Student: The target is a DUF2867 domain-containing protein from Alphaproteobacteria: MIISEITPDVDRNKWLAGADFADAFRITIDGPAVDARTAAERMLGHAPWWMTALLTLRNLLVRPFGLKTSGADARDPRPLIGVFPIIDETPPRIVLGFDDKHLDFRVLVDASSHGRTSQVTATTLVQTHNALGRVYLTVITPFHRLVVKAMLRQIAAAA

The starting minibinder is: EEEKKKKKLFLFFFFMLLFFLLTMKIIRKYREENGGDDEEVEEEIEKIAYRMFQIFQVFYQLFFN

A model of the two together, with the target as the first chain:
């Protein structure tokens, strides 16, 4: 498999008008097509068992108060992959993201296939809202590049 | 009440920056100790970054939930 940085080719104005950061990374793998949902789940949805156990334990410790009050409201129903809300989903494209005081964030996961090979492209869009958001983005950009490449590798590892 | 929420978010943002800076320092040290530009070393560095990102996700959920 091959992972490369490419020029983002998505409609920025549709997904994040005014985005002031964009990059894209693509993995090319041999094998059957993977839809965008499966790709995103492989990238973001795998938590180590100990992380899941810690969160379950936390929820169990808090649950007695909720159980005694009964009729607790449903949790936020927005579907997630990992910690990221799903904004839009089609078979070839899933869009994740959220808006925050300091910056807005989108990740588009596009899946395609050509003959015996498959491609998954992760496009990241960010719009910063203040100087603090801009500094944050600058500081985390090298880390972000490493993480996105590692996420794309997870897709091939499950193949 | 609102000032306490604002102070808590600022402190969390500050710790997030320190976490990322520490992670990049660890990665740089690992790269230096293990031969620099070897493709196998770069793959291990990417795995380290991903593991640190997973840890951050857990802290985010604990802190904001």
């Amino acid at each position: 498999m091959i992972i490369s940085e490419i020029t983002p080719d998505v409609d920025r104005n549709k997904w994040l008008a005014g985005a002031d950061f964009a990059d894209a990374f693509r993995i090319t793998i041999d094998g059957p097509a993977v839809d965008a949902r499966t790709a995103a789940e492989r990238m973001l949805g795998h938590a180590p068992w100990w992380m899941t156990a810690l969160l379950t334990l936390r929820n169990l410790l808090v649950r007695p108060f909720g159980l005694k009050t009964s009729g607790a409201d449903a949790r936020d129903p927005r579907p997630l992959i990992g910690v990221f809300p799903i904004i839009d989903e089609t078979p070839p494209r899933i869009v994740l993201g959220f808006d925050d005081k300091h910056l807005d964030f989108r990740v588009l996961v596009d899946a395609s296939s050509h003959g015996r090979t498959s491609q998954v492209t992760a496009t990241t869009l960010v719009q910063t809202h203040n100087a603090l958001g801009r500094v944050y983005l600058t500081v985390i950009t090298p880390f972000h590049r490493l993480v996105v490449k590692a996420m794309l590798r997870q897709i091939a590892a499950a193949a | 009440e609102e000032e306490k929420k604002k102070k808590k978010l600022f402190l969390f943002f500050f710790f997030m920056l320190l976490f990322f800076l520490l992670t990049m320092k660890i990665i740089r040290k690992y790269r230096e100790e293990n031969g620099g530009d070897d493709e196998e070393v770069e793959e291990e560095i990417e795995k380290i970054a991903y593991r640190m990102f997973q840890i951050f996700q857990v802290f985010y959920q604990l802190f904001f939930n």

What is the site like?

Tutor: It is largely helical and hydrophobic, including the target's Trp50, Met51, Tyr136, Phe143 and Leu146, with charged residues such as Lys101 and Arg153. All structures and binding outcomes here are computed predictions, not measurements. The starting binder, our first running best, has no reliable pose.

Student: What does valine in place of the binder's Phe53 do?

Tutor: It is predicted to weaken binding. The side chain shrinks, but neither version docks convincingly, so contacts offer no explanation.

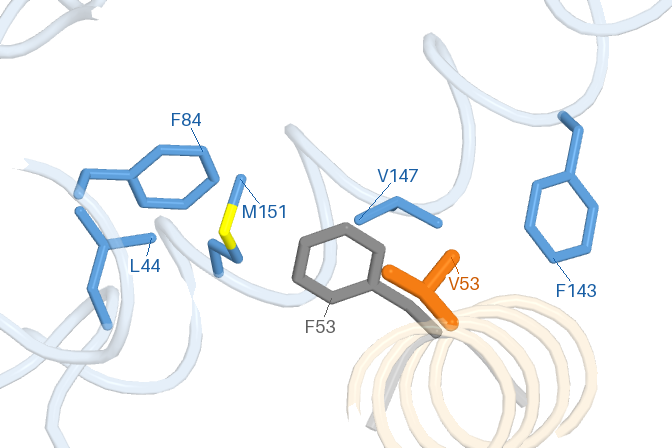
Valine in place of Phe53 near the target's Phe84, Phe143 and Met151, with the old side chain gray, the new orange and target residues blue. Throughout, dashed lines are the polar contacts of just the one model drawn; the text follows the consensus of the predictions, so the two can differ.

Student: How about phenylalanine in place of Leu17, tryptophan in place of Thr23 and valine in place of Ile45?

Tutor: That mutant scores below the start. Extra aromatic bulk on the first helix comes with no trustworthy pose.

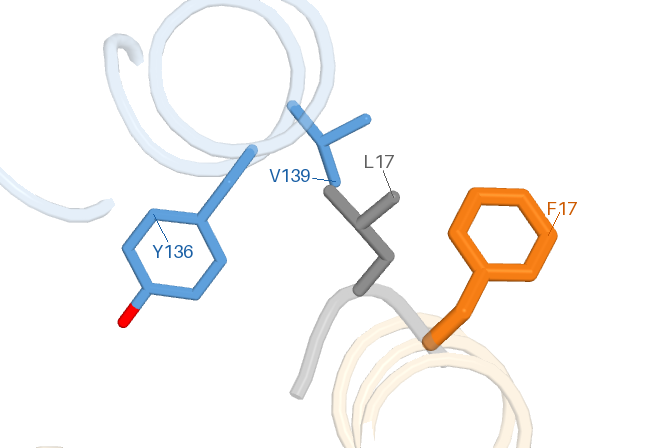
Phenylalanine in place of Leu17, with the target's Tyr136 and Val139.

Student: And lysine in place of Met24, with methionine in place of Val58?

Tutor: Predicted binding is weaker. A hydrophobic position gains a charge, but the placement is too uncertain to say whether that matters.

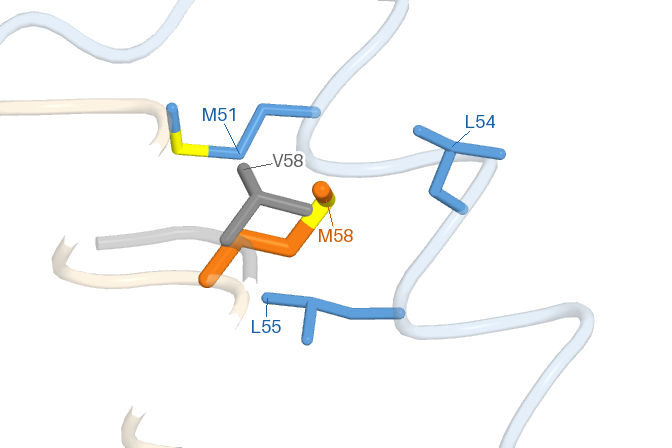
Methionine in place of Val58, with the target's Met51, Leu54 and Leu55.

Student: What about proline in place of Lys6, methionine in place of Ile27 and arginine in place of Leu62?

Tutor: These are expected to reduce affinity. Proline can disrupt a helix, though without a dependable pose that is conjecture.

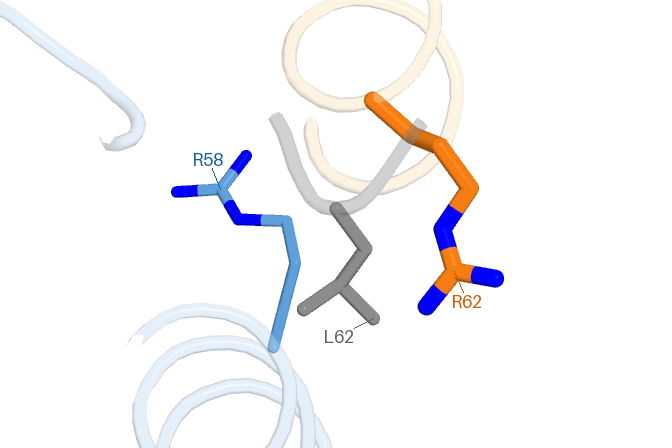
Arginine in place of Leu62 by the target's Arg58, with the old binder overlaid on the new pose.

Student: Suppose we put tyrosine in place of Phe13, tryptophan in place of Met16, glutamine in place of Glu46 and isoleucine in place of Phe53?

Tutor: The mutant is predicted to bind worse, again with no settled pose. The start remains the running best.

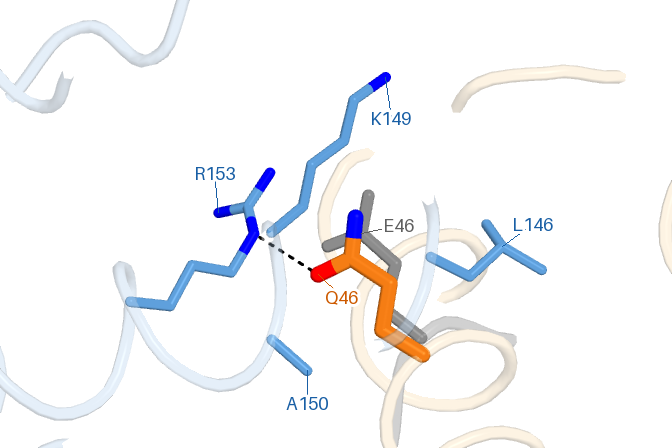
Glutamine in place of Glu46, with the target's Leu146, Lys149 and Arg153.

Student: What of glycine in place of Glu1, aspartate in place of Phe10 and leucine in place of Tyr50?

Tutor: They are predicted to strengthen binding, giving a new running best with a credible pose. Leu50 nestles against the target's Ala150, Met151 and Gln154. Asp10 grazes the target's Lys101, His102 and Leu132, while Gly1 makes no lasting contact. An acid near lysine and a smaller hydrophobe at 50 could both help, but their effects are not separated.

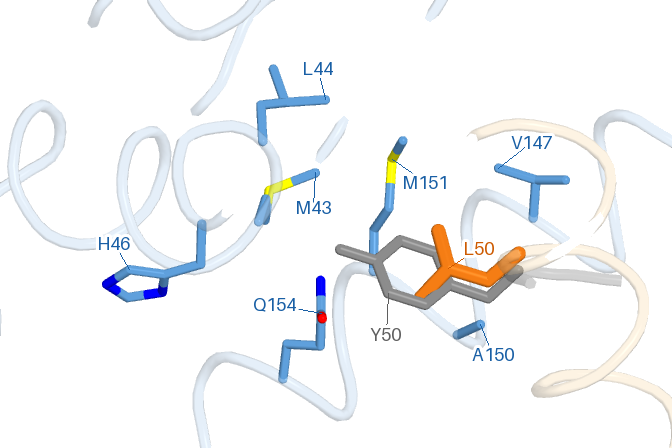
Leucine in place of Tyr50, with the target's Ala150, Met151 and Gln154.

Student: Next, glutamate in place of Lys6, isoleucine in place of Leu17, leucine in place of Gln57 and phenylalanine in place of Val58?

Tutor: This scores above the running best and replaces it. Glu6 rests against the target's Lys101, which Lys6 only brushed, plausibly easing repulsion. Ile17 keeps the target's Tyr136 but leaves Val135 and Val139. Position 57 moves from the target's Met51 to Val83, and Phe58 covers its Met51, Leu54 and Leu55, where valine met Trp50 and Met51. Fuller hydrophobic coverage may contribute.

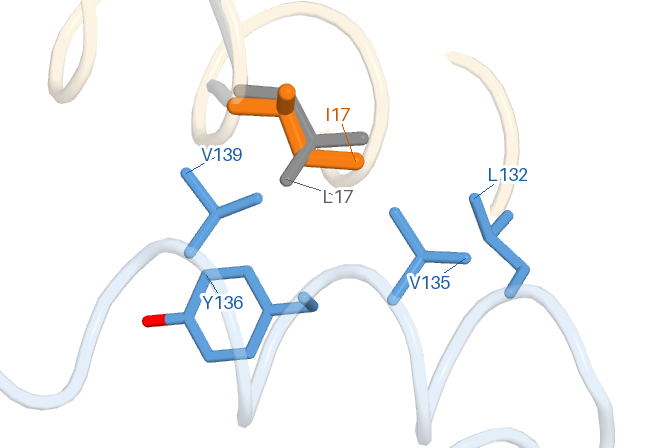
Isoleucine in place of Leu17, with the target's Val135, Tyr136 and Val139.

Student: And glutamate in place of both Lys47 and Arg51?

Tutor: The pair is expected to enhance affinity and is carried forward. Neither old residue held the target steadily. Glu47 now forms a salt bridge with the target's Arg153, the likelier explanation, although Glu51, still without steady contact, could help through overall charge. The binder's Phe58 also gains the target's Trp50.

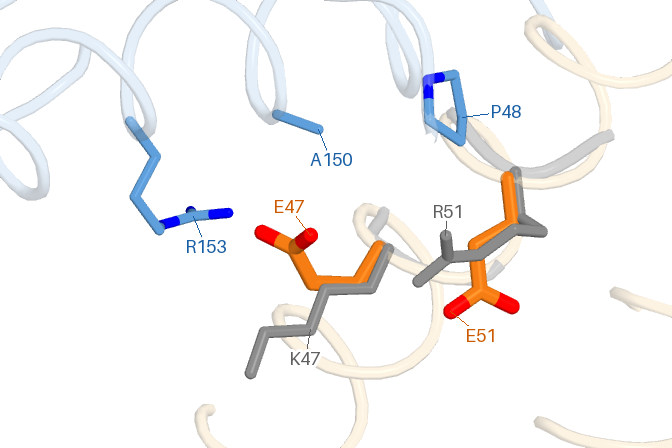
Glutamate in place of Lys47 and Arg51, with the target's Pro48, Ala150 and Arg153.

Student: What happens with asparagine in place of Asp10 and aspartate in place of Leu62?

Tutor: Predicted binding is much weaker, so both are dropped. Asp10 had a salt bridge to the target's Lys101 and a hydrogen bond to His102; neutral asparagine keeps neither. Asp62 trades packing on the target's Leu55 and Arg58 for a salt bridge to that arginine, while the binder's Glu47 loses its own. A new ion pair need not repay what is lost.

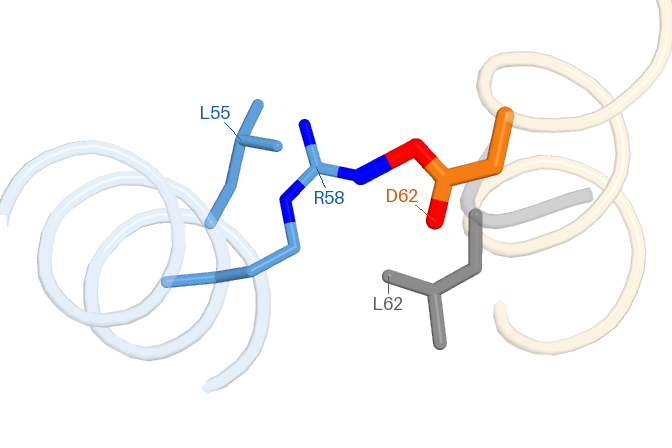
Aspartate in place of Leu62, with the target's Leu55 and Arg58.

Student: How about methionine in place of both Ile17 and Ile45, asparagine in place of Glu46 and lysine in place of Leu62?

Tutor: This scores far below the running best and is discarded. No reliable pose survives. Both isoleucines had made hydrophobic contacts, Glu46 had paired with the target's Arg153, and lysine brings positive charge where leucine met the target's Arg58. Any could be responsible.

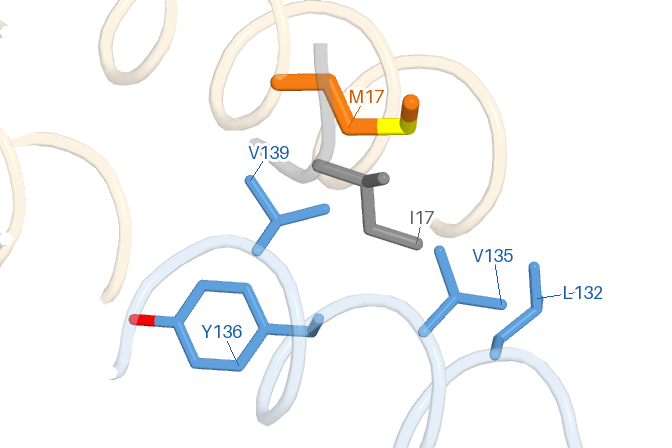
Methionine in place of Ile17, with the target's Tyr136 and Val139.

Student: And valine in place of Leu50, with methionine in place of Gln61?

Tutor: The mutant is predicted to bind far worse and is set aside. Val50 keeps the target's Ala150 but misses Met151 and Gln154, and the binder's Glu47 loses its salt bridge. Met61 touches the target's Leu55 and Val83 just as glutamine did, so I suspect valine's shorter reach.

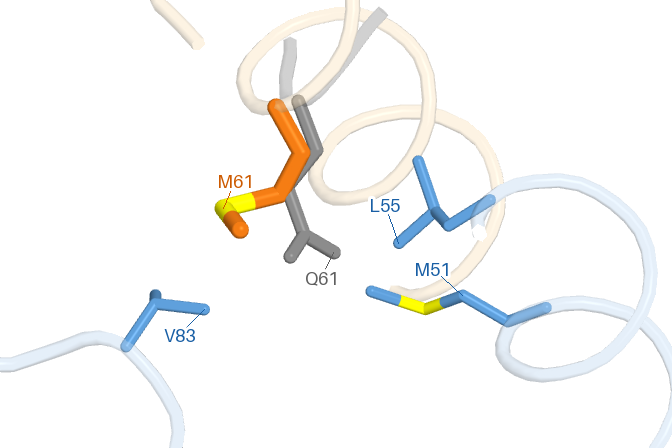
Methionine in place of Gln61, with the target's Leu55 and Val83.

Student: What about glycine in place of Met24 and alanine in place of Leu62?

Tutor: They are predicted to weaken binding, so the running best stands. Glycine gives up methionine's packing on the target's Pro142, Phe143 and Leu146. Ala62 has a backbone hydrogen bond to the target's Arg58 but lacks leucine's packing. Lost hydrophobic contact is a plausible cause.

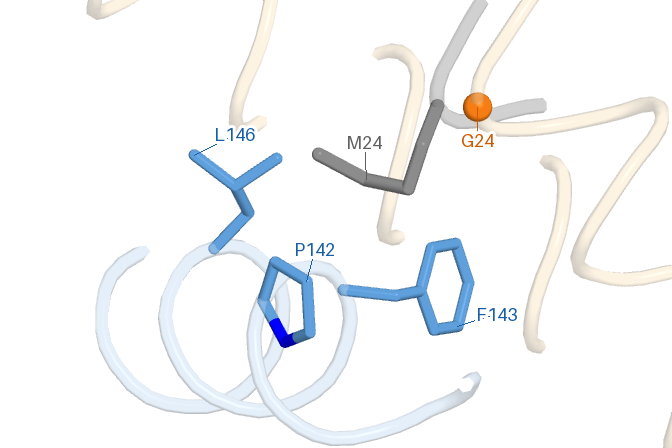
Glycine in place of Met24, with the target's Pro142, Phe143 and Leu146.

Student: And alanine in place of Leu21?

Tutor: It is expected to enhance affinity greatly, and this mutant becomes the running best. Leucine pressed on the target's Val139, which alanine only skims. Meanwhile the binder's Ile17 gains the target's Leu132, and its Ala49 and Leu50 gain the target's Val147. This substitution comes alone, so it earns the credit; removing bulk probably lets both helices seat more closely.

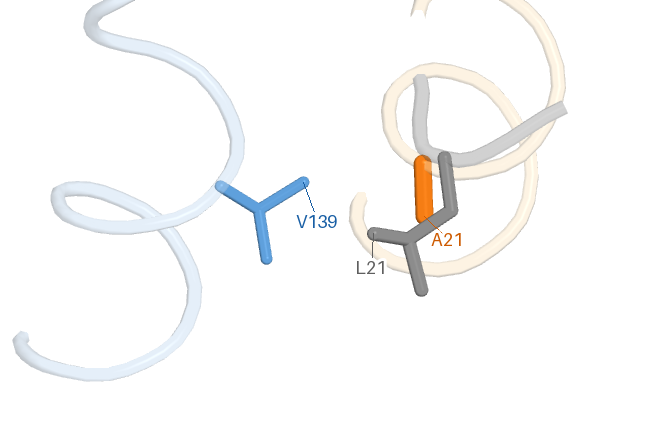
Alanine in place of Leu21, with the target's Val139.

Student: What of leucine in place of Asp10, tyrosine in place of Leu50, lysine in place of Gln54 and isoleucine in place of Phe58?

Tutor: Predicted binding is far weaker, and none is kept. Leu10 forfeits the polar bonds to the target's Lys101 and His102. Tyr50 hydrogen-bonds to the backbone of the target's Met43 but loses Val147. Position 54 shifts from the target's Pro48 to Met51, and Ile58 misses its Leu54 and Leu55. The blame cannot be divided.

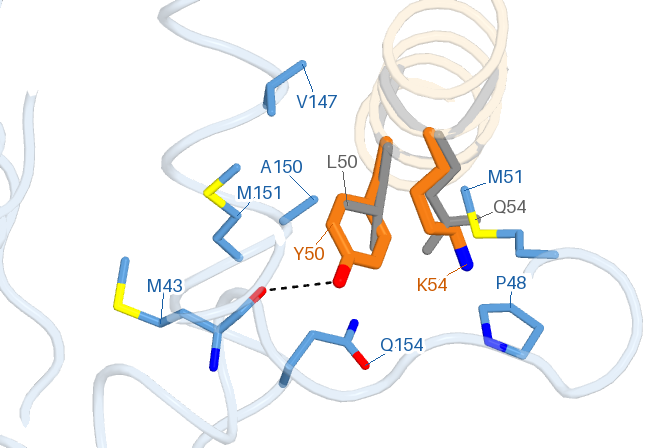
Tyrosine in place of Leu50 and lysine in place of Gln54, with the target's Met43, Pro48, Met51 and Val147.

Student: How about leucine in place of Phe14, glutamine in place of Met16 and lysine in place of Glu47?

Tutor: These are expected to reduce affinity sharply, so they are dropped. Leu14 retains the target's Leu132, and Gln16 adds a hydrogen bond to the existing packing on its Tyr136. But Lys47 cannot pair with the target's Arg153, and the binder's Leu9 and Phe13 leave the target's Asp100. The charge reversal is a reasonable suspect.

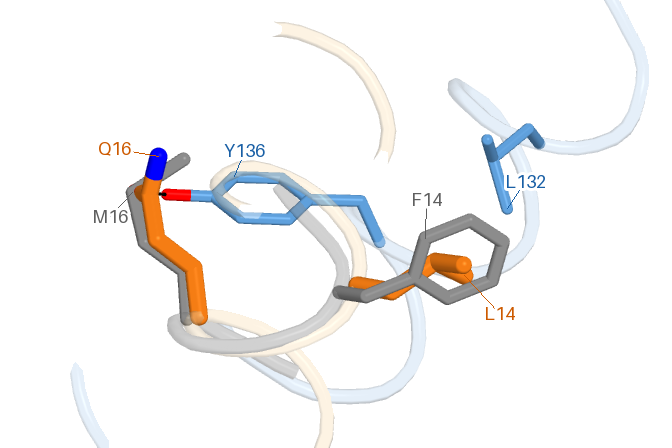
Glutamine in place of Met16 and leucine in place of Phe14, with the target's Leu132 and Tyr136.

Student: And lysine in place of both Glu6 and Glu47, phenylalanine in place of Asp10 and glutamine in place of Leu57?

Tutor: This mutant scores far below the running best. Restoring these starting residues removes the salt bridges from positions 10 and 47, and Gln57 merely brushes the target's Val83, where leucine packed. The binder's Glu43 picks up the target's Arg153, apparently without compensating.

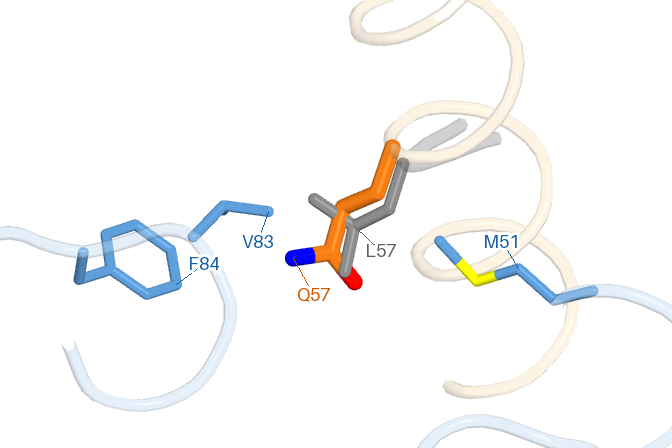
Glutamine in place of Leu57, with the target's Met51, Val83 and Phe84.

Student: Which design comes out best overall?

Tutor: The mutant that introduced Ala21, predicted to bind far better than the start, with a confidently modelled interface: GEEKKEKKLDLFFFFMILFFALTMKIIRKYREENGGDDEEVEEEIEEIALEMFQIFLFFYQLFFN

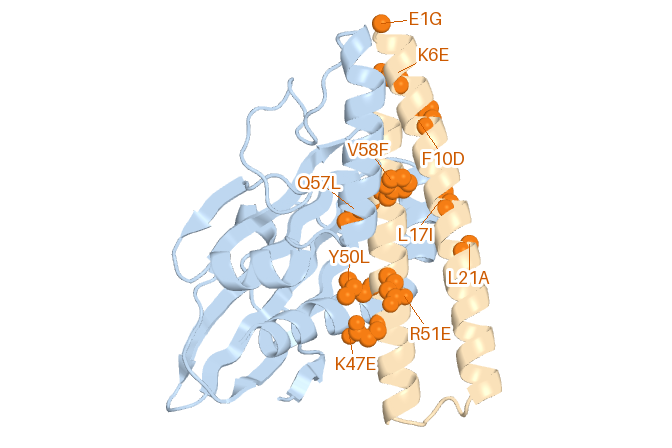
The final complex, with the target pale blue, the binder pale orange and side chains that differ from the start as orange spheres.

Student: So what does this target want from a binder?

Tutor: The predictions favor two hydrophobic helical faces with well-placed acids. On the binder's first helix, Phe13, Ile17, Phe20 and Met24 cover the target's surface from Leu132 to Leu146, with small alanine at 21. On the second, Leu50 and Phe53 meet the target's Val147 and Met151, Leu57 meets its Val83, and Phe58 its Trp50 patch. The binder's Asp10 pairs with the target's Lys101, and its Glu46 and Glu47 with the target's Arg153.

The predictions argue against leucine's bulk at binder position 21. Less certainly, since these substitutions came in groups, avoid removing those acids, putting valine or tyrosine at 50, shrinking the side chains at 24 or 58, or replacing Leu62 with a small or charged residue.